Substitutions in a minibinder against a high-potential iron-sulfur protein

The target is the high-potential iron-sulfur protein from an unclassified Rhizobacter: MDLDGNCTRRRFIRLVPAGAVLLAPLAPAKPKPAPPPDPSTYPHLDERDPHAKAVGYVEDATRVDRKAYPKFRAGSTCDNCALYRVAAQPWSECTLFPRKRVAAAGWCDAYVRRAAA

The starting binder is: GDDEEYFKYMIKTMKEFLKEMKKKGASKSVLVAAIKAIKKILKKLGKKNPKLRAEIEKMFKELIKEFKEAAA

Predicted starting complex, target first:
């Protein structure tokens, strides 16, 4: 005899009110703009480029014409130049030649030794 | 021409580089070296293009004024 207890069975309970954090999934923000090209995909600077020639850029510092560029010292390369964007990469951007990569082993007359941290 | 486009883009990139280096506390010597490099290229290219040289020197003056201490 449970007709009075009927309230218990008939009273389905709206349990927790909606105050709970619900299962609504976070809709991701949609349009993701295309990222800019990775600088590692930029073309290599050509030694024959007129702007490269203007500063005597070579891809290999052993080919520097020391008579034309007496500032050159052994061990000076783009890899240790202050204008080279990412040290220890074989080809990286140089501030003088945007959207191009210069050879880490190269050199040019704009060379400045990178200061220690 | 190609020279004019190169210099305009190089100056823009150099301004962005200098701002970034200033935020990171870069030494004045790095900034001075960048300015000297631009001067070398301008000097060599200006022999063949006097009008281009004049335009670039104007942009160069503006760059120096913007950074105030970047003159070499």
């Amino acid at each position: 005899m449970d007709l009075d207890g009927n309230c218990t069975r008939r009273r389905f309970i709206r349990l927790v009110p909606a105050g709970a954090v619900l299962l609504a999934p976070l809709a991701p923000a949609k349009p993701k703009p295309a990222p800019p090209p990775d600088p590692s995909t930029y073309p290599h600077l050509d030694e024959r480029d007129p702007h490269a020639k203007a500063v005597g850029y070579v891809e290999d510092a052993t080919r520097v014409d020391r008579k034309a560029y007496p500032k050159f010292r052994a061990g000076s390369t783009c890899d240790n130049c202050a204008l080279y964007r990412v040290a220890a990469q074989p080809w990286s951007e140089c501030t003088l030649f945007p959207r191009k990569r210069v050879a880490a082993a190269g050199w040019c007359d704009a060379y400045v030794r990178r200061a220690a941290a | 021409g190609d020279d004019e486009e190169y210099f305009k883009y190089m100056i823009k990139t150099m301004k962005e580089f200098l701002k970034e280096m200033k935020k990171k506390g870069a030494s004045k010597s790095v900034l001075v070296a960048a300015i000297k490099a631009i001067k070398k290229i301008l000097k060599k290219l200006g022999k063949k293009n006097p009008k281009l040289r004049a335009e670039i020197e104007k942009m160069f003056k503006e760059l120096i004024k913007e950074f105030k201490e970047a003159a070499a």

The structures and the effect of each substitution are inferred from computer predictions, not measured.

Step 1. We begin with Ala34→Pro, in the binder's second helix, and computed binding goes up sharply. Alanine only grazes the target's Leu83, whereas proline packs against it, so the ring probably supplies missing nonpolar surface. Elsewhere, binder Tyr6 gains contact with target Pro98, binder Met14 leaves target Thr95, and binder Ile41 trades the target's Leu96 for its His51 and Ala54. This design becomes the reference, the best so far, on which we build.

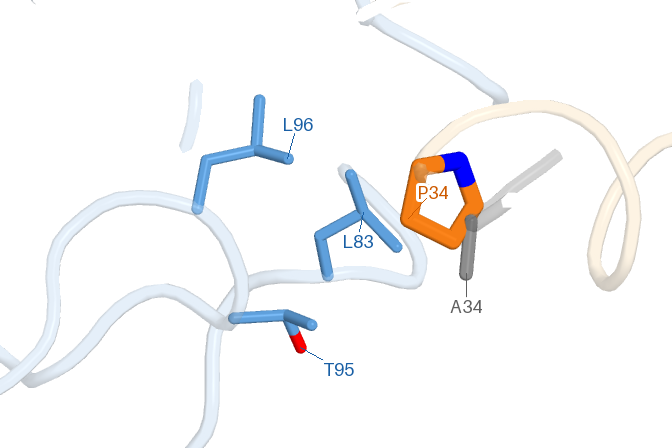
Ala34→Pro, with the old side chain in gray, the new one in orange, and target Leu83, Thr95 and Leu96 in blue. Dashes in these pictures mark polar contacts in a single prediction; only those that persist from model to model count as bonds in the text.

Step 2. With Ile41→Leu, further along that helix, the modelled interface deteriorates. Leucine keeps the contacts with target His51, Ala54 and Val55 and adds Leu96, but the salt bridge from binder Glu20 to target Arg85 is lost. Moving the side chain's branch point may disturb the fit some distance away. We keep isoleucine.

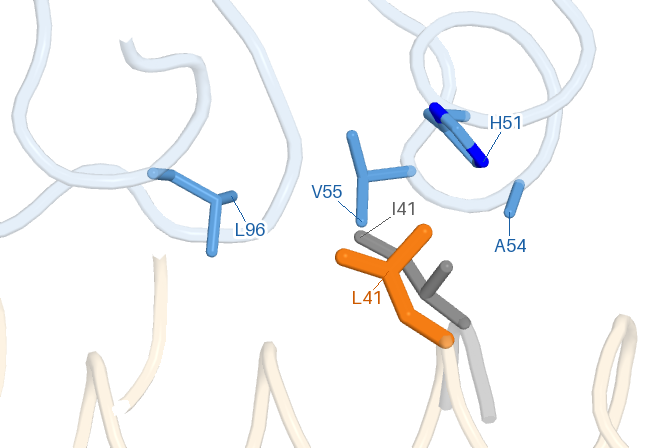
Ile41→Leu beside target His51, Ala54, Val55 and Leu96.

Step 3. Asp2→Met/Tyr9→Asp, both in the first helix, is predicted to be advantageous. Binder position 2 hardly reaches target His51 in either form. Asp9 stays against target Pro98 but gives up tyrosine's packing and hydrogen bond with target Arg99, while binder Tyr6 picks up target Phe97. A shorter residue may let the helix settle against this target loop, though we cannot separate the two substitutions. Both enter the reference.

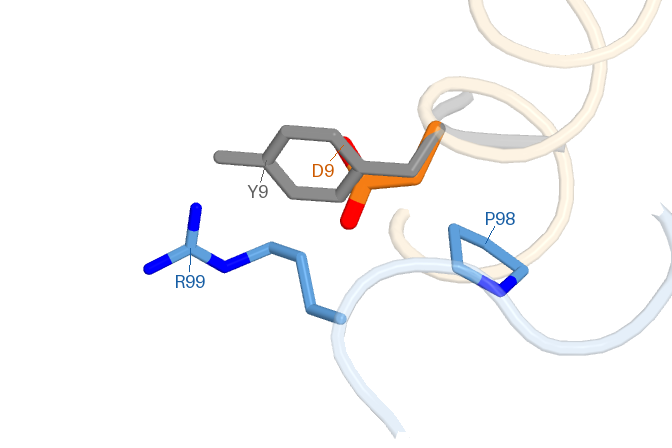
Tyr9→Asp with target Pro98 and Arg99.

Step 4. Next comes Phe17→Ile/Pro34→Tyr, and computed binding goes down steeply. In the reference, both binder residues touch target Leu83, one from each helix, and Phe17 also meets target Thr95. The variant cannot be placed reliably, so we have no new contacts to read. Removing one aromatic ring and crowding in another may spoil the fit around Leu83. The reference stands.

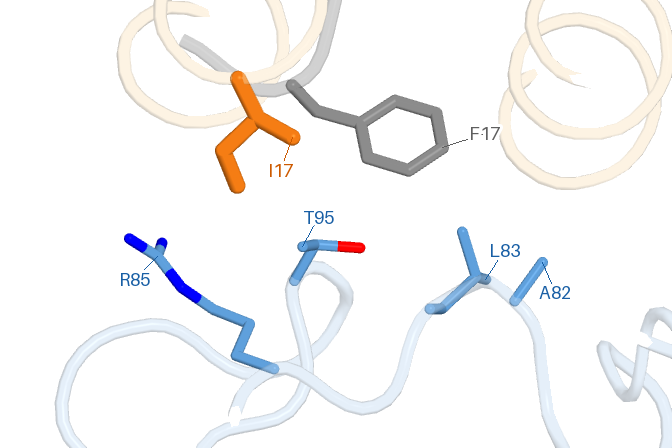
Phe17→Ile near target Ala82, Leu83, Arg85 and Thr95.

Step 5. Tyr6→Met/Met10→Phe, on neighbouring turns of the first helix, is predicted to be very damaging. The reference's Tyr6 lies against target His51, Phe97 and Pro98 and hydrogen-bonds to the backbone of target Leu96, while its Met10 touches target Leu96 and Pro98. Again no trustworthy arrangement emerges. The missing hydroxyl or the rigid bulk at position 10 could be responsible, and we keep neither substitution.

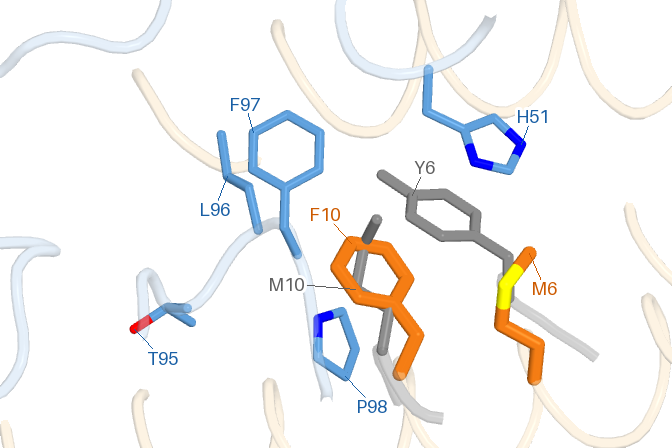
Tyr6→Met/Met10→Phe among target His51, Thr95, Leu96, Phe97 and Pro98.

Step 6. Under Asp3→Gln/Tyr6→Phe/Phe17→Val, the modelled interface deteriorates greatly. Binder position 3 loses its faint contact with target His51. Phe6 preserves the ring packing but has no hydroxyl to bond with the target backbone, and Val17, apparently too short, lets go of target Leu83 and Thr95. The binder shifts, plausibly because its first helix loses two footholds at once. The reference is unchanged.

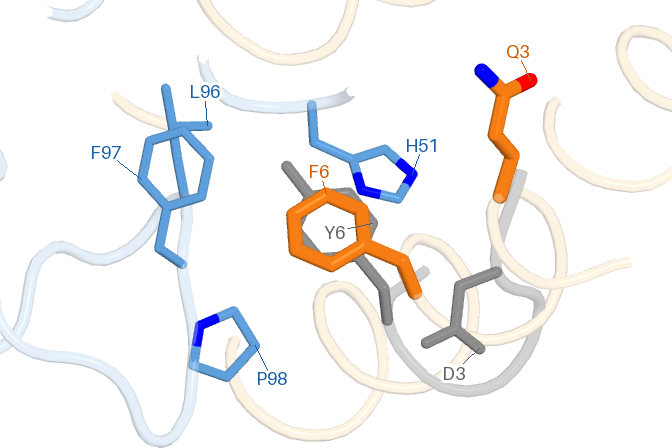
Asp3→Gln/Tyr6→Phe with target His51, Leu96, Phe97 and Pro98.

Step 7. We turn to Asp9→Tyr/Pro34→Gly, and computed binding goes down a long way. The old residues rest on target Pro98 and Leu83 respectively; where the new ones sit is too uncertain to say. Tyr9 is compatible with the interface in step 1, so suspicion falls on glycine, which offers Leu83 no side chain and tends to loosen helices. That remains an inference, and both are dropped.

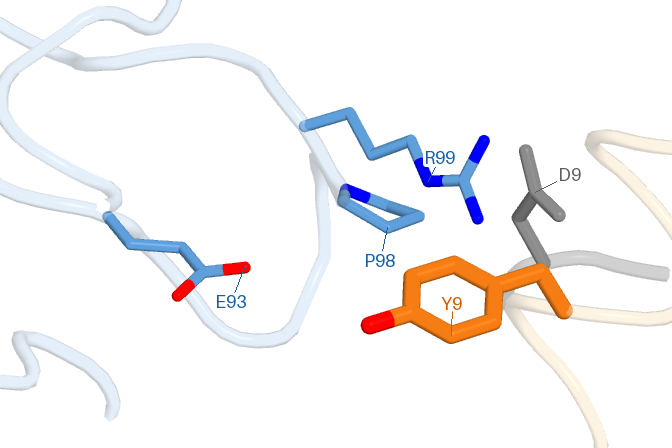
Asp9→Tyr near target Glu93, Pro98 and Arg99.

Step 8. Val30→Ile/Ala37→Arg/Lys40→Arg, all in the second helix, is predicted to be severely damaging. Ile30 no longer packs against target Ala82 and only brushes Val112. Where the small Ala37 sits on target Leu96, arginine forms a salt bridge with target Asp109 but also approaches the positively charged target Lys71. Arg40 loses lysine's bridge to that aspartate. The bridge thus merely moves, seemingly at the expense of packing along the helix, and we retain the reference.

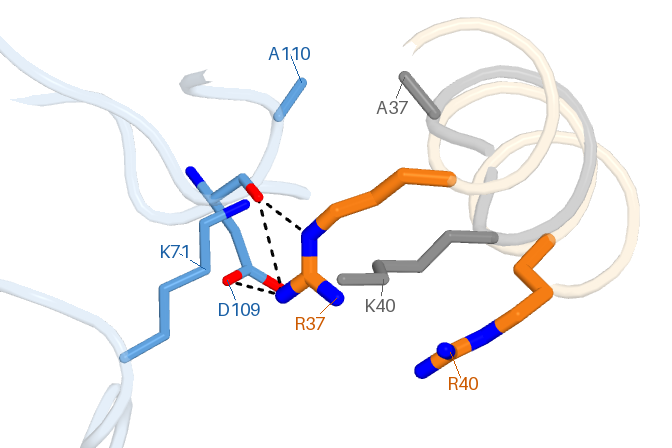
Ala37→Arg/Lys40→Arg with target Lys71, Asp109 and Ala110, the old binder superimposed on the new pose.

Step 9. With Tyr6→Phe/Phe17→Trp/Ile38→Met, computed binding goes down. Tryptophan still covers target Leu83 and Thr95 and adds a hydrogen bond to the backbone of target Ala82. Binder position 38 has no consistent target contact before or after. Phe6, however, lacks the bond to target Leu96, and binder Met10 also leaves that leucine. These losses may outweigh the new bond, and nothing is carried forward.

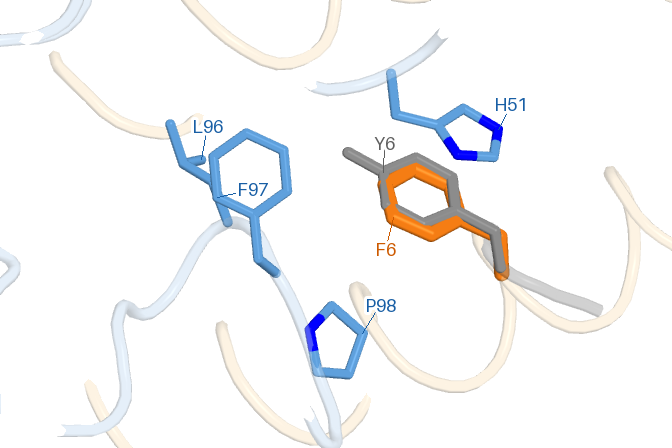
Tyr6→Phe beside target His51, Leu96, Phe97 and Pro98.

Step 10. Tyr6→Val/Phe17→Tyr/Lys44→Glu is predicted to be damaging. The binder repositions, with Val6 touching target Pro98 and Arg99 but losing His51, Phe97 and the bond to Leu96. Tyr17 exchanges target Thr95 for Ala82. Glu44, in the second helix, lies along target Pro50, His51 and Ala54 without lysine's hydrogen bond to the Ala54 backbone. Losing backbone bonds from both helices may explain the movement. We stay with the reference.

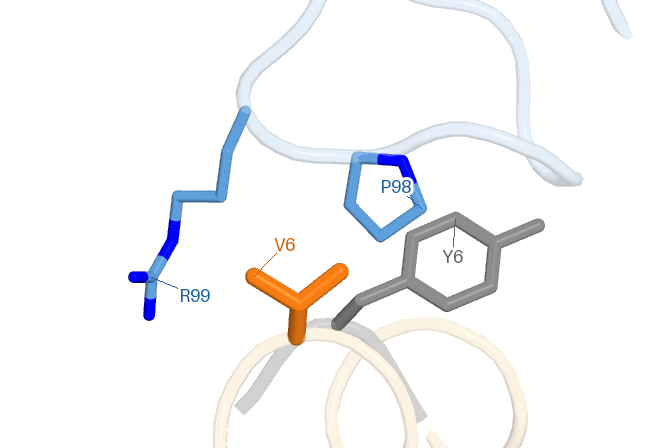
Tyr6→Val with target Pro98 and Arg99, the old binder overlaid on the new pose.

Step 11. Now we have Tyr6→Phe/Thr13→Ser/Leu45→Phe, and the modelled interface deteriorates. Ser13 gains a hydrogen bond to the backbone of target Thr95, and Phe45 meets target Pro50 and His51 just as leucine does. But target Leu96 loses both its bond from binder position 6 and its contact with binder Ala37, which could be the greater cost. The variant is set aside.

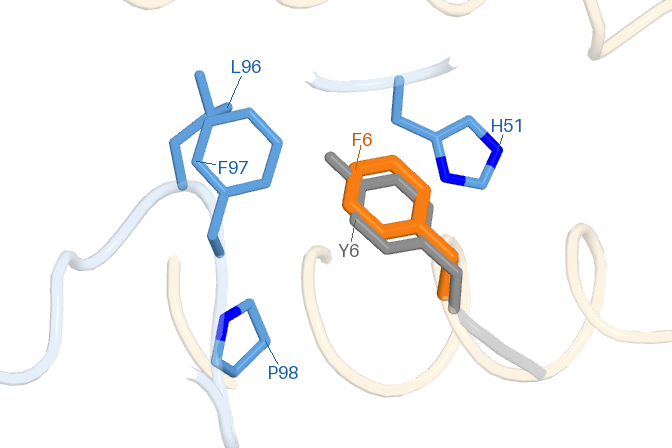
Tyr6→Phe among target His51, Leu96, Phe97 and Pro98.

Step 12. Asp9→Glu lengthens one side chain by a single carbon, and computed binding goes down. Glutamate reaches target Arg99 and forms a salt bridge. Meanwhile binder Tyr6 switches its backbone partner from target Leu96 to Pro98, and binder Thr13 comes off target Thr95. A sensible charge pair may therefore draw the helix out of a better position. Asp9 stays.

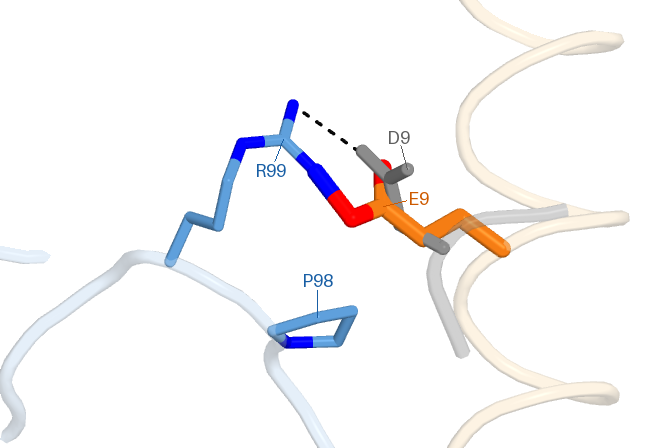
Asp9→Glu beside target Pro98 and Arg99.

Step 13. With Met10→Leu/Ile38→Met/Leu45→Val, the modelled interface improves. Leu10 holds target Leu96 and releases Pro98, Val45 keeps target Pro50 and His51, and Met38 makes no lasting target contact. Nearby, binder Thr13 gains target Pro98 and a hydrogen bond to the Thr95 backbone, and binder Asp3 bonds to target His51. Leucine may leave room for the first helix to seat more closely, but no substitution is isolated. All three join the reference.

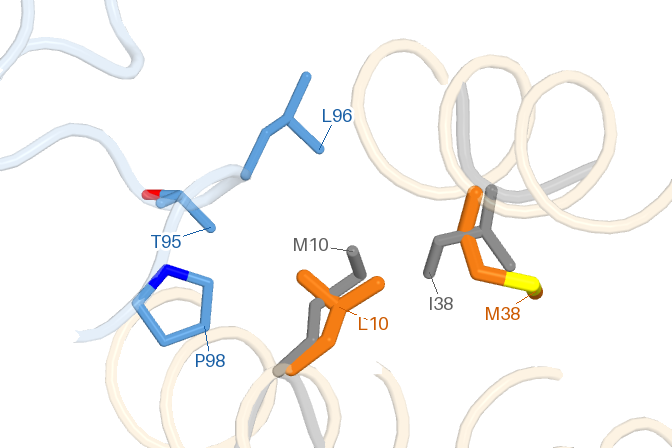
Met10→Leu/Ile38→Met with target Thr95, Leu96 and Pro98.

Step 14. Tyr6→Phe/Ile56→Ala is predicted to be damaging. Phe6 keeps target His51 and Pro98 and adds Phe97, yet forfeits the hydrogen bond to Leu96. Binder position 56, in the third helix, has no regular target contact in either form. This points to the tyrosine hydroxyl, although the smaller alanine could also weaken the binder's own fold. Neither is adopted.

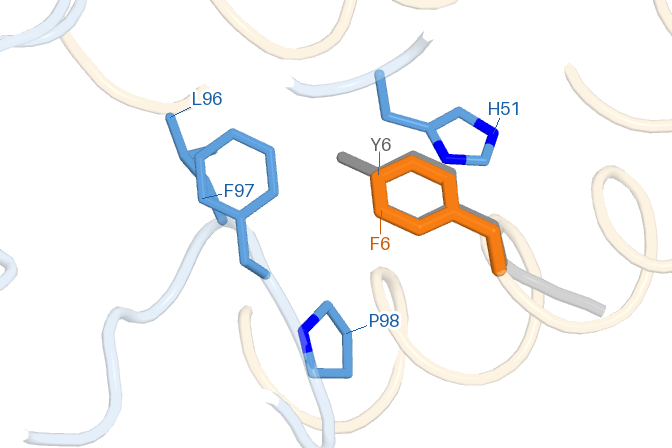
Tyr6→Phe near target His51, Leu96, Phe97 and Pro98.

Step 15. After Leu10→Thr/Val45→Ile, computed binding goes down. Thr10 touches target Leu96 and Pro98, but binder Tyr6 and Thr13 both lose that proline, and Thr13 loses its backbone bond to target Thr95. Ile45 retains target His51 but not Pro50. A small polar residue may suit this largely nonpolar patch less well, though either substitution could be responsible. The reference holds.

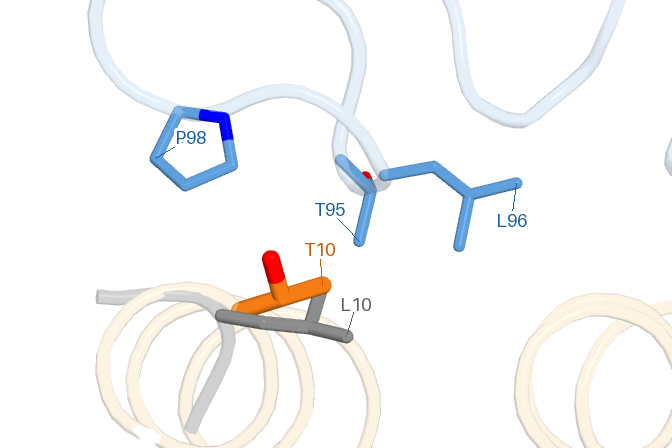
Leu10→Thr beside target Thr95, Leu96 and Pro98.

Step 16. With Phe17→Leu/Ile41→Met, the modelled interface deteriorates. Leu17 keeps target Thr95 but loses Leu83. Met41 maintains isoleucine's contacts and extends to target Leu96 and Phe97. As in step 2, a longer reach from position 41 accompanies a poorer prediction, though here the missing ring at position 17 may matter as much. Both are discarded.

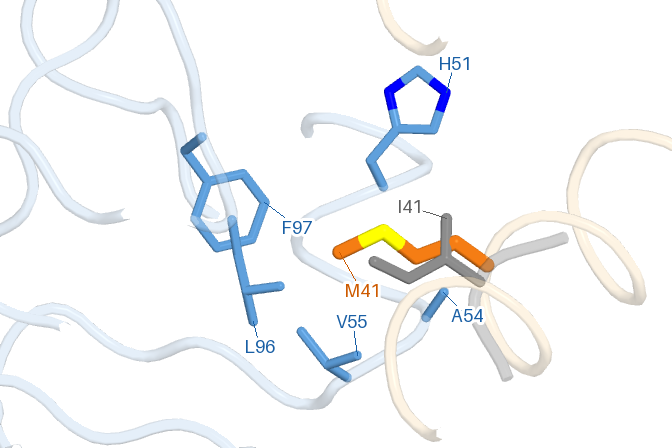
Ile41→Met among target His51, Ala54, Val55, Leu96 and Phe97.

The best design is therefore the reference from step 13, carrying Asp2→Met/Tyr9→Asp/Met10→Leu/Ala34→Pro/Ile38→Met/Leu45→Val. Its interface is confidently modelled, and its predicted binding is far better than at the start.

Its sequence is: GMDEEYFKDLIKTMKEFLKEMKKKGASKSVLVAPIKAMKKILKKVGKKNPKLRAEIEKMFKELIKEFKEAAA

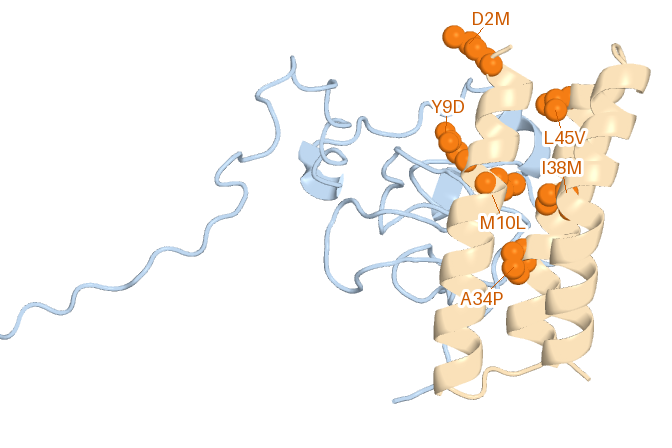
The whole final complex, with the target in pale blue, the binder in pale orange, and side chains that differ from the start as orange spheres.

So what does this target want from a binder? On the first helix, the predictions favor side chains that fit the target loop from Thr95 to Pro98 and bond to its backbone: tyrosine at position 6 and threonine at 13, with a short aspartate at 9 and a nonpolar leucine at 10. They also favor covering target Leu83 from both helices, with phenylalanine at 17 and proline at 34. Only the proline shows a gain as a lone substitution. Every variant replacing Tyr6 or Phe17 fares worse, but each carries other changes too.

Along the second helix, the favored design places compact residues against the target: Val30 and Ala33 on target Ala82 and Val112, Ala37 on target Leu96, and Ile41 and Val45 on the target helix from Pro50 to Val55. Polar contacts complete the interface, pairing binder Asp3, Glu20, Lys40 and Lys44 with target His51, Arg85, Asp109 and the Ala54 backbone, respectively.

The predictions argue against glutamate at binder position 9 and leucine at 41 and, less directly, against losing the hydroxyl at 6, shrinking 17, replacing the proline at 34 or enlarging 37. Above all, they disfavor a new salt bridge or extra packing that comes at the cost of the contacts already seating the two helices.